An aspartate in a loop of the ATP synthase epsilon chain of Coxiella burnetii stood out at the site studied here, a negative charge beside a patch of leucine and methionine side chains. The binder was an antibody Fv. Nothing was measured experimentally: all structures and binding effects were computational predictions.

Target sequence: MAKTMQLEIVSAEAAIFSGKVEMIVVTGGMGELGIYPGHRQLLTSLKPGQIKAILEGGKEEVFYMSGGMLEVQPEIVTILADTALRAVDLDEAAAISAKEEAERRLAKQKAGIEYSKAMTELAEAAAQLRAIQMLRKSAKKH

Starting Fv: VH: QVQLVQSGAEVKKPGASVKVSCKAFGYTLTGYLIHWVRQAPGQGLEWVGWILPARDIKNYAQKFQGRVTMTRDTSISTAYMELSRLRSDDTAVYYCARSRLSNLAMDIWGQGTMVTVSS VL: DIQMTQSPSSVSASVGDRVTIACRASESVDDWLNWYQQRPGKAPQLLIYAASTLRSGVPSRFSGSGSGTDFTLTINSLQPEDFATYYCQQSWIAPFTFGGGTKLEIK

Computed backbone of the complex, before any changes:
């Protein structure tokens, strides 16, 4: 039997995922962090990024989060995020991440060339995300 | 207007407990973390812990583990911090403060509650 | 625990001066660094988060820089309302520790 731990992915007002997992990989701005059953206790901040969970039996679930906290306890790992969304795969999660990053840059810019670049990046990321979601919605009607 | 309003000053004897309240106005309490931070007279700031009221998820600085309990009543938009087995070095102003989950920047602070522990 | 060391512990300056306050972490906190201002008898107020991002409504004379272990808060053209105590805080790994503070006094 593969060793498992409880994973909770929650936003402030909603539960996004609750279930047994064999491990998770959290991908933030500084790289990947892998958490397995028995990992030492930890409470740390996470940058916006992807979460990959390997469920009991090896099936993968993928999520995006807007940044938040990782809390590791002996038998439970909790990810607390302002926004967290289930994604179909890593491509969708990457598109969400690119869109959120462009929006953050835009919020910081006053004007000029950096503002124009951030607007272009946002438009491209948003278009990519919409296209992925629309194609998948069409494919999933069955 | 967004604000946090705390309960009034307390005078306690060593060994007692104190429970400080923090009521949120102008925003949904459950959307943010509530931190507790204390400041002894003439000293700096010390993080005590936080609670996520929506989920009753909490984390305490190790120094306070076993003596502090953070709770909430979301129906009245109020968070609480209880500190037990008080000592004279627990004399401080206790602040509640909110933050988002993603950056832990405490953007709104309560006015503070002075807790005095003396024989 | 990550120790946060501020310097100087106090500084005297005149209105219009430029002041720089340093904050050093005992280990890298990336850009997980906040700055707070506390006027006498008042609660702290957030100035800067993520090392360099000004909170909405904070005057542009305040700026923050740094990453990793070394951070600075700069106040250009001091105003009378800027005389206060300033705290850095790391928000990377719990406990989310504060620096010892820097008291800015009018000369």
């Amino acid at each position: 039997m593969a060793k498992t731990m409880q994973l909770e992915i929650v936003s402030a007002e909603a539960a996004i995922f609750s279930g047994k997992v064999e491990m998770i990989v959290v991908t933030g701005g500084m790289g990947e962090l892998g958490i397995y059953p028995g990992h030492r206790q930890l409470l740390t901040s996470l940058k916006p990024g992807q979460i990959k969970a390997i469920l009991e039996g090896g099936k993968e679930e993928v999520f995006y989060m807007s940044g938040g906290m990782l809390e590791v306890q002996p038998e439970i790992v909790t990810i607390l995020a302002d926004t967290a969304l289930r994604a179909v795969d890593l491509d969708e999660a990457a598109a969400i991440s690119a869109k959120e990053e462009a929006e953050r840059r835009l919020a910081k810019q006053k004007a000029g060339i950096e503002y124009s670049k951030a607007m272009t990046e946002l438009a491209e990321a948003a278009a990519q995300l919409r296209a992925i979601q629309m194609l998948r919605k069409s494919a999933k009607k069955h | 207007q967004v604000q946090l309003v705390q309960s009034g000053a307390e005078v306690k004897k060593p060994g007692a407990s104190v429970k400080v309240s923090c009521k949120a106005f102008g925003y949904t309490l459950t959307g943010y973390l509530i931190h507790w931070v204390r400041q002894a007279p003439g000293q700096g700031l010390e993080w005590v812990g936080w609670i996520l009221p929506a989920r009753d998820i909490k984390n305490y600085a190790q120094k306070f583990q076993g003596r502090v309990t953070m709770t909430r009543d979301t129906s009245i938009s109020t968070a609480y911090m209880e500190l037990s087995r008080l000592r004279s070095d627990d004399t401080a102003v206790y602040y509640c403060a909110r933050s988002r989950l993603s950056n832990l920047a405490m953007d709104i602070w309560g006015q503070g509650t002075m807790v005095t522990v003396s024989s | 625990d990550i120790q946060m060391t501020q310097s100087p512990s106090s500084v005297s300056a005149s209105v219009g001066d430029r002041v720089t306050i340093a904050c050093r972490a005992s280990e890298s906190v990336d850009d997980w660094l906040n700055w707070y201002q506390q006027r006498p008898g008042k609660a702290p107020q957030l100035l800067i988060y993520a090392a360099s991002t000004l909170r909405s409504g904070v005057p542009s004379r305040f700026s923050g820089s740094g990453s990793g272990t070394d951070f600075t808060l700069t106040i250009n053209s001091l105003q009378p309302e800027d005389f206060a105590t300033y705290y850095c805080q790391q928000s990377w790994i719990a406990p989310f520790t504060f620096g010892g503070g820097t008291k800015l006094e009018i000369k």

Binder residues carry H: or L: for the heavy or light chain, target residues have no prefix, and numbering is sequential along each chain. Initially, CDR-H3 met the aspartate, D82, while CDR-H2 covered A12, L43 and L80. CDR-L3 hydrogen-bonded along the strand from L43 to S45, and CDR-L1 faced K47.

Of the starting Fv and its L:D30F variant, neither was the better predicted binder. This CDR-L1 swap traded a salt bridge with K47 for packing against M30, perhaps an even exchange. The starting Fv remained the current lead.

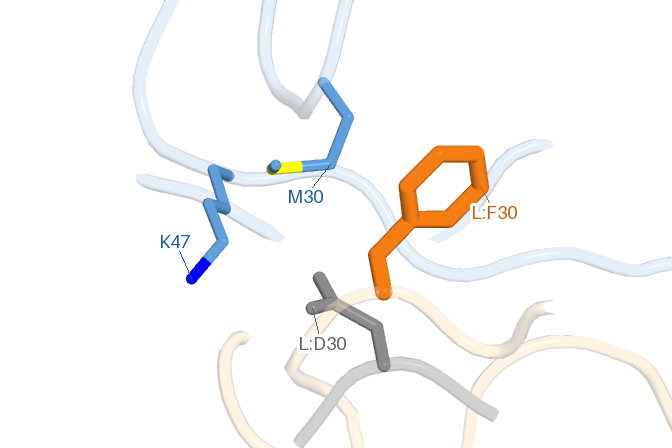
L:D30F beside M30 and K47, with the old side chain gray, the new one orange and target residues blue. The close-ups each come from a single predicted structure, whose polar contacts are dashed; the discussion ignores those that don't recur across predictions.

Carrying H:R100K + L:T53I + L:W92L + L:A94M, the binder was impaired in predicted binding. The CDR-H3 lysine lacked arginine's salt bridge to D82, and as L:M94 reached M69, H:W50 and H:N59 left L43. New packing by L:I53 and L:L92 apparently did not compensate, although no single swap could be blamed.

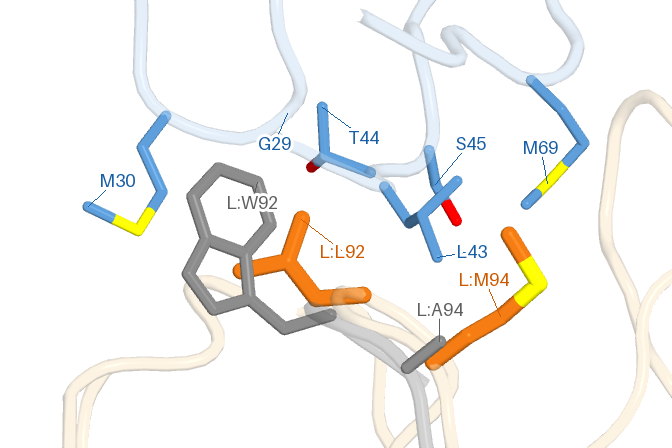
L:W92L + L:A94M with G29, M30, L43, S45 and M69.

The H:I57L variant's computed affinity was maintained, and the swap was not kept. In CDR-H2, isoleucine had rested against L80, whereas leucine only grazed V10, T78 and L80. A close fit here therefore seemed dispensable.

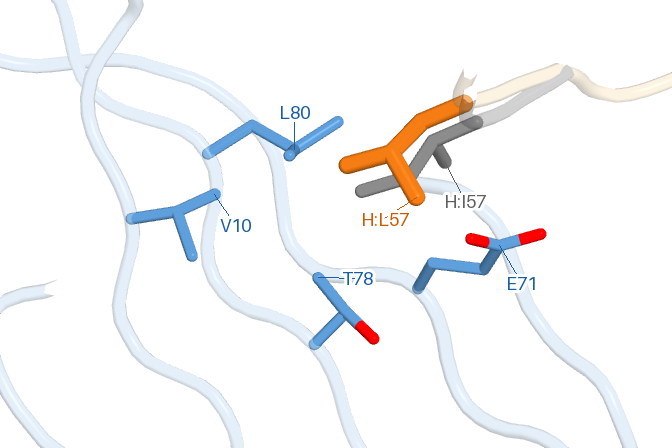
H:I57L among V10, E71, T78 and L80.

What L:W32F did to predicted binding was strengthen it. The CDR-L1 tryptophan had lain against S45, L46 and K47, and phenylalanine retained S45 and K47, while H:R55 gained contact with V10. The smaller ring may have fitted the strand more easily, though the contacts offered no clear explanation. This design became the current lead.

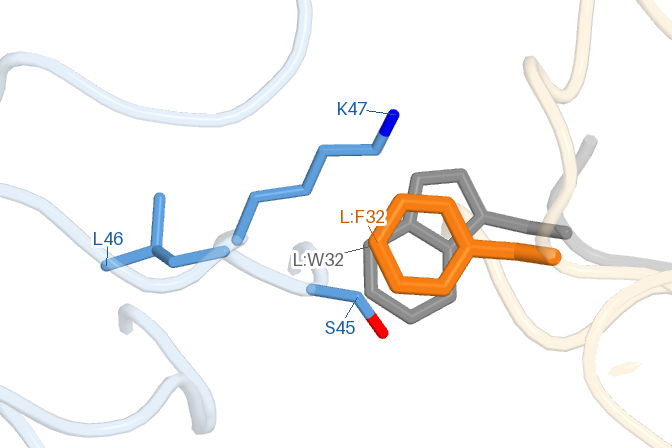
L:W32F against S45, L46 and K47.

Between the current lead and the H:L101I + H:L104Q variant, the predictions favored neither, so the lead stood. In CDR-H3, isoleucine shifted its packing from A12 and D82 toward L80 but preserved the backbone hydrogen bond to D82. Glutamine, though polar, still lay against M69, presumably through its methylene groups.

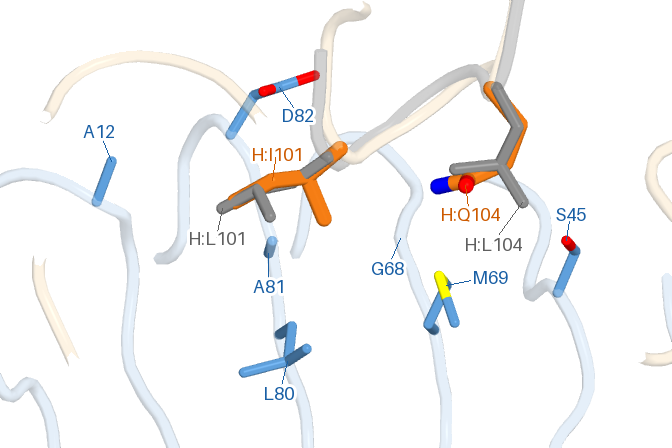
H:L101I + H:L104Q near A12, M69, L80, A81 and D82.

With H:L29F + H:S99A + L:F32W + L:W92Y, the binder was severely impaired in modelled binding. Neither heavy-chain position had touched the target consistently, whereas both light-chain positions had packed against S45. The variant could not be placed reliably on the target, leaving the loss structurally unexplained.

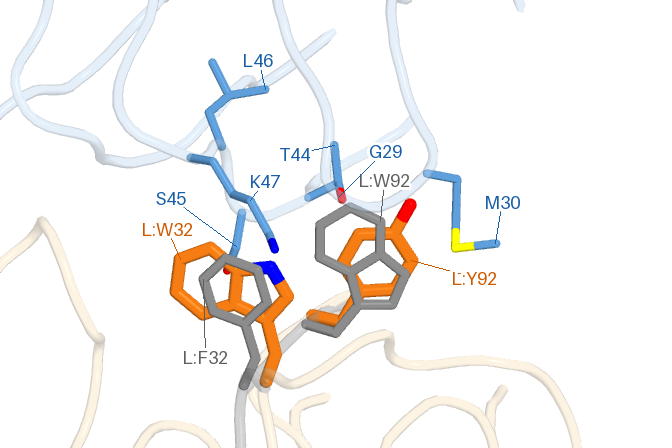
L:W92Y + L:F32W with G29, M30 and T44 through K47.

The predicted affinity of the H:G31K + H:R100K + H:L101I + L:A94M variant probably decreased. H:K31 in CDR-H1 gained a salt bridge to E13, but H:K100 lost the one to D82, and L:M94 lacked alanine's backbone hydrogen bond to L43. These losses may have outweighed the new charge pair.

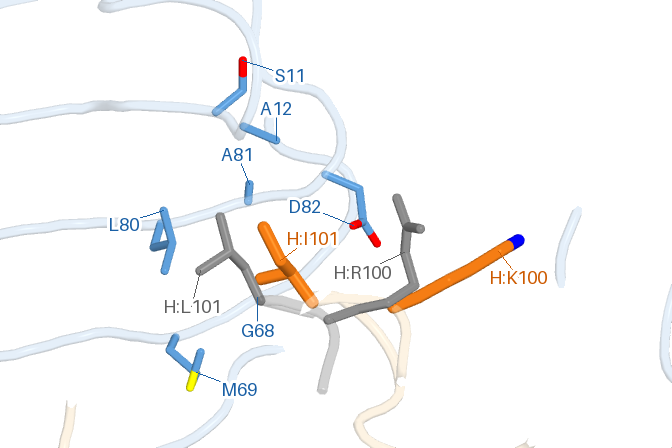
H:L101I + H:R100K beside A12, L80, A81 and D82.

The effect of H:I57M + L:F32W + L:W92Y + L:A94M was to weaken predicted binding greatly. The methionines added packing, H:M57 with V10 and L80 and L:M94 with M69, yet H:W50 and H:N59 again parted from L43. Undoing the favorable L:W32F swap may also have contributed, but the contacts did not account for so large a decline.

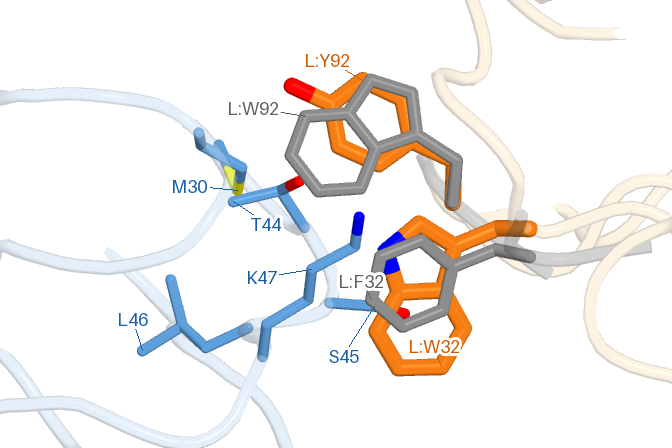
L:W92Y + L:F32W alongside M30 and T44 through K47.

Of the current lead and the variant with L:A94M alone, the better predicted binder was probably the lead. This CDR-L3 methionine kept the backbone bond to L43 and reached M69, but H:W50 and H:N59 lost their packing against L43. The longer side chain seemed to crowd a leucine shared by both antibody chains.

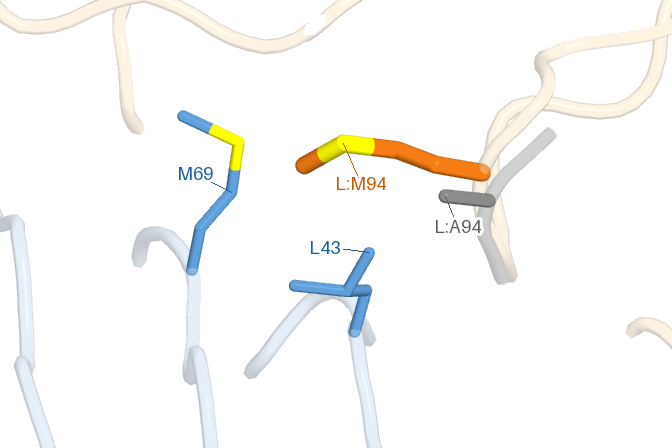
L:A94M with L43 and M69.

Carrying H:L101I + L:F32W + L:W92L + L:F96L, the binder was expected to bind less well than the current lead. Leucine at L:96 no longer reached L43 and M69 as phenylalanine had, and H:R100 lost its salt bridge to D82. New contacts with G29 from L:W32 and L:L92 were apparently insufficient compensation.

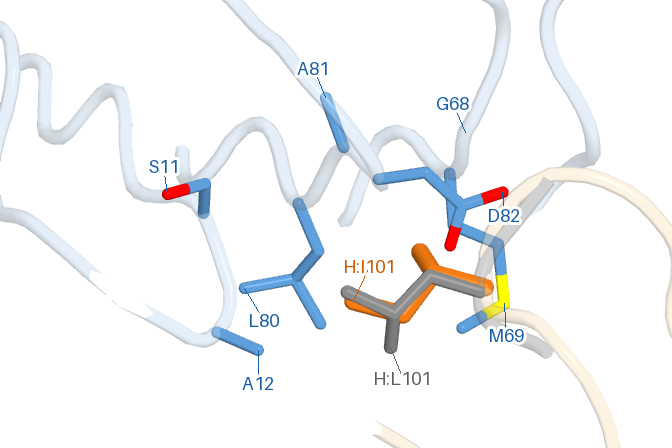
H:L101I near G68, L80, A81 and D82.

Computed affinity was maintained in the H:R100K + L:S28Y + L:W92Q + L:F96I variant, which was not carried forward. The D82 salt bridge disappeared, as did the packing of L:96 against L43 and M69. However, L:Y28 settled against M30, and the amide of L:Q92 hydrogen-bonded to T44 and the S45 backbone, plausibly balancing those losses.

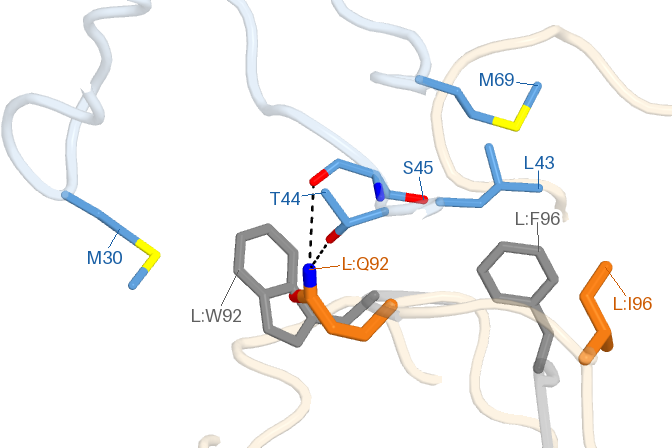
L:W92Q + L:F96I with M30, L43, T44, S45 and M69.

What L:S28R + L:A94Y did to modelled binding was weaken it. Arginine, like serine, only brushed M30. Tyrosine still touched L43 but lost the backbone bond to it, and H:W50 and H:N59 withdrew from that leucine. This again suggested crowding at L:94, although the tyrosine was not tested alone.

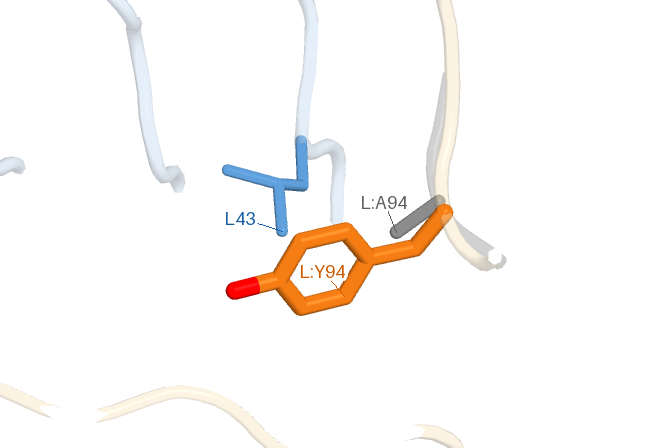
L:A94Y beside L43.

Of the current lead and the L:D30S + L:W92Y variant, the better predicted binder was the variant, which became the lead. Serine replaced the K47 salt bridge with hydrogen bonds to K47 and the G29 backbone. Tyrosine kept the backbone bonds to T44 and S45 while moving its packing from M30 and S45 to G29. Because glycine leaves its backbone accessible, the two smaller residues may together have fitted this loop more closely.

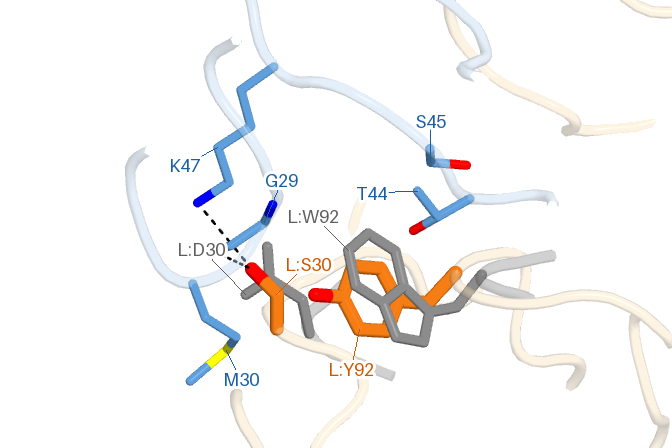
L:D30S + L:W92Y around G29, M30, T44, S45 and K47.

Carrying H:G31K + H:L101I + L:T53K + L:A94M, the binder was slightly improved in predicted binding, and all four swaps entered the current lead. H:K31 formed a salt bridge with E13, while H:I101 preserved leucine's contacts. In CDR-L2, L:K53 stayed against S116 and added a hydrogen bond to T120 in the target's helix, and the L:L54 backbone bonded to S116. These gains may have offset a cost from L:M94, since H:W50 and L:F96 lost contact with L43.

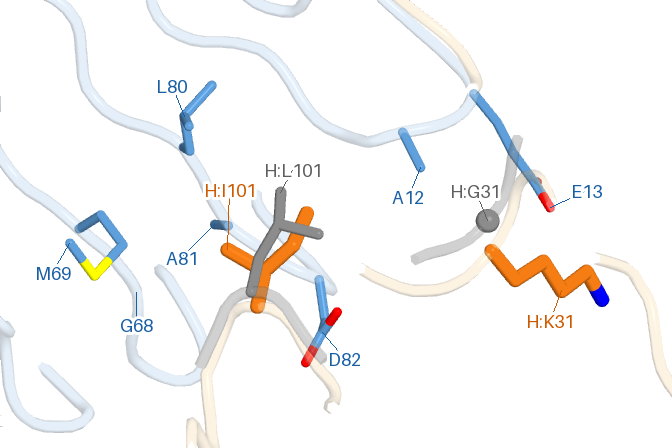
H:L101I + H:G31K with A12, E13, L80, A81 and D82.

The predicted affinity of the H:R100K + L:S30D + L:K53T + L:Y92L variant decreased sharply. L:D30 recovered the K47 salt bridge but gave up the hydrogen bond to G29, and L:L92 lacked tyrosine's packing there. The D82 salt bridge and the bonds to S116 and T120 also vanished, so the damage may have been cumulative.

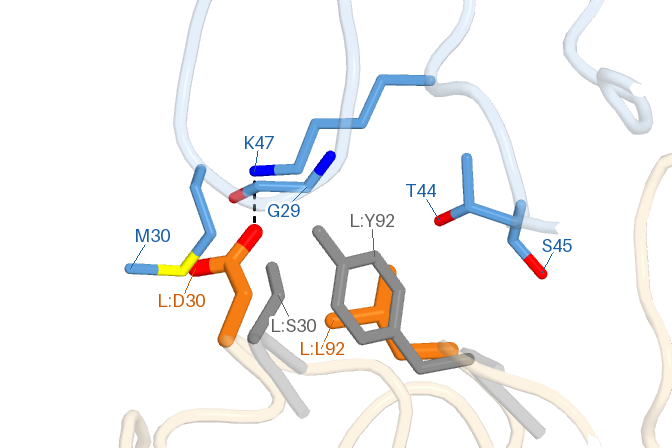
L:Y92L + L:S30D near G29, M30, T44, S45 and K47.

The best design overall therefore carried H:G31K + H:L101I + L:D30S + L:W32F + L:T53K + L:W92Y + L:A94M. Its interface was modelled with confidence, and it was predicted to bind far better than the starting Fv.

Final Fv: VH: QVQLVQSGAEVKKPGASVKVSCKAFGYTLTKYLIHWVRQAPGQGLEWVGWILPARDIKNYAQKFQGRVTMTRDTSISTAYMELSRLRSDDTAVYYCARSRISNLAMDIWGQGTMVTVSS VL: DIQMTQSPSSVSASVGDRVTIACRASESVSDFLNWYQQRPGKAPQLLIYAASKLRSGVPSRFSGSGSGTDFTLTINSLQPEDFATYYCQQSYIMPFTFGGGTKLEIK

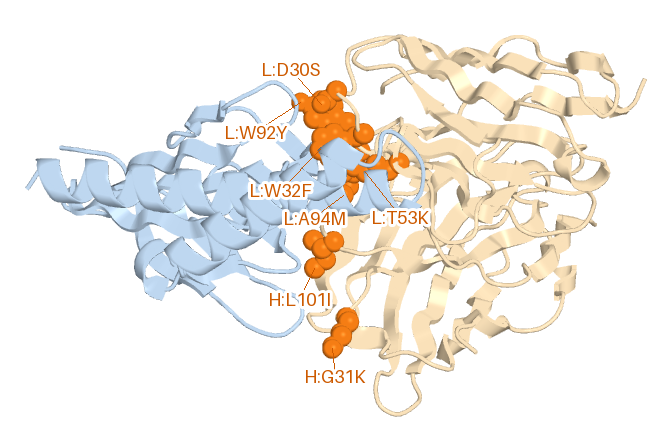
The whole final complex, with the target pale blue, the binder pale orange and side chains that differ from the start as orange spheres.

The predictions favored a binder that held D82 through H:R100, H:S102 and the backbone of H:101, and that paired its CDR-L3 backbone with the strand from L43 to S45. Hydrophobic side chains at H:50, H:57 and H:101 covered L80, with either leucine or isoleucine tolerated at the latter two. Near G29 and K47, the preference was for phenylalanine at L:32, the only gain isolated to one swap, and for serine at L:30 together with tyrosine at L:92. Lysines at H:31 and L:53 extended the interface to E13 and T120 as part of a small, shared gain.

The predictions generally disfavored bulk at L:94, even though methionine survived there in the best design. Designs that restored tryptophan at L:32 or placed leucine at L:92 all fared worse, always alongside other swaps. Lysine at H:100 consistently forfeited the D82 salt bridge and never appeared in an improved design, suggesting that this aspartate was better served by arginine's forked guanidinium than by positive charge alone.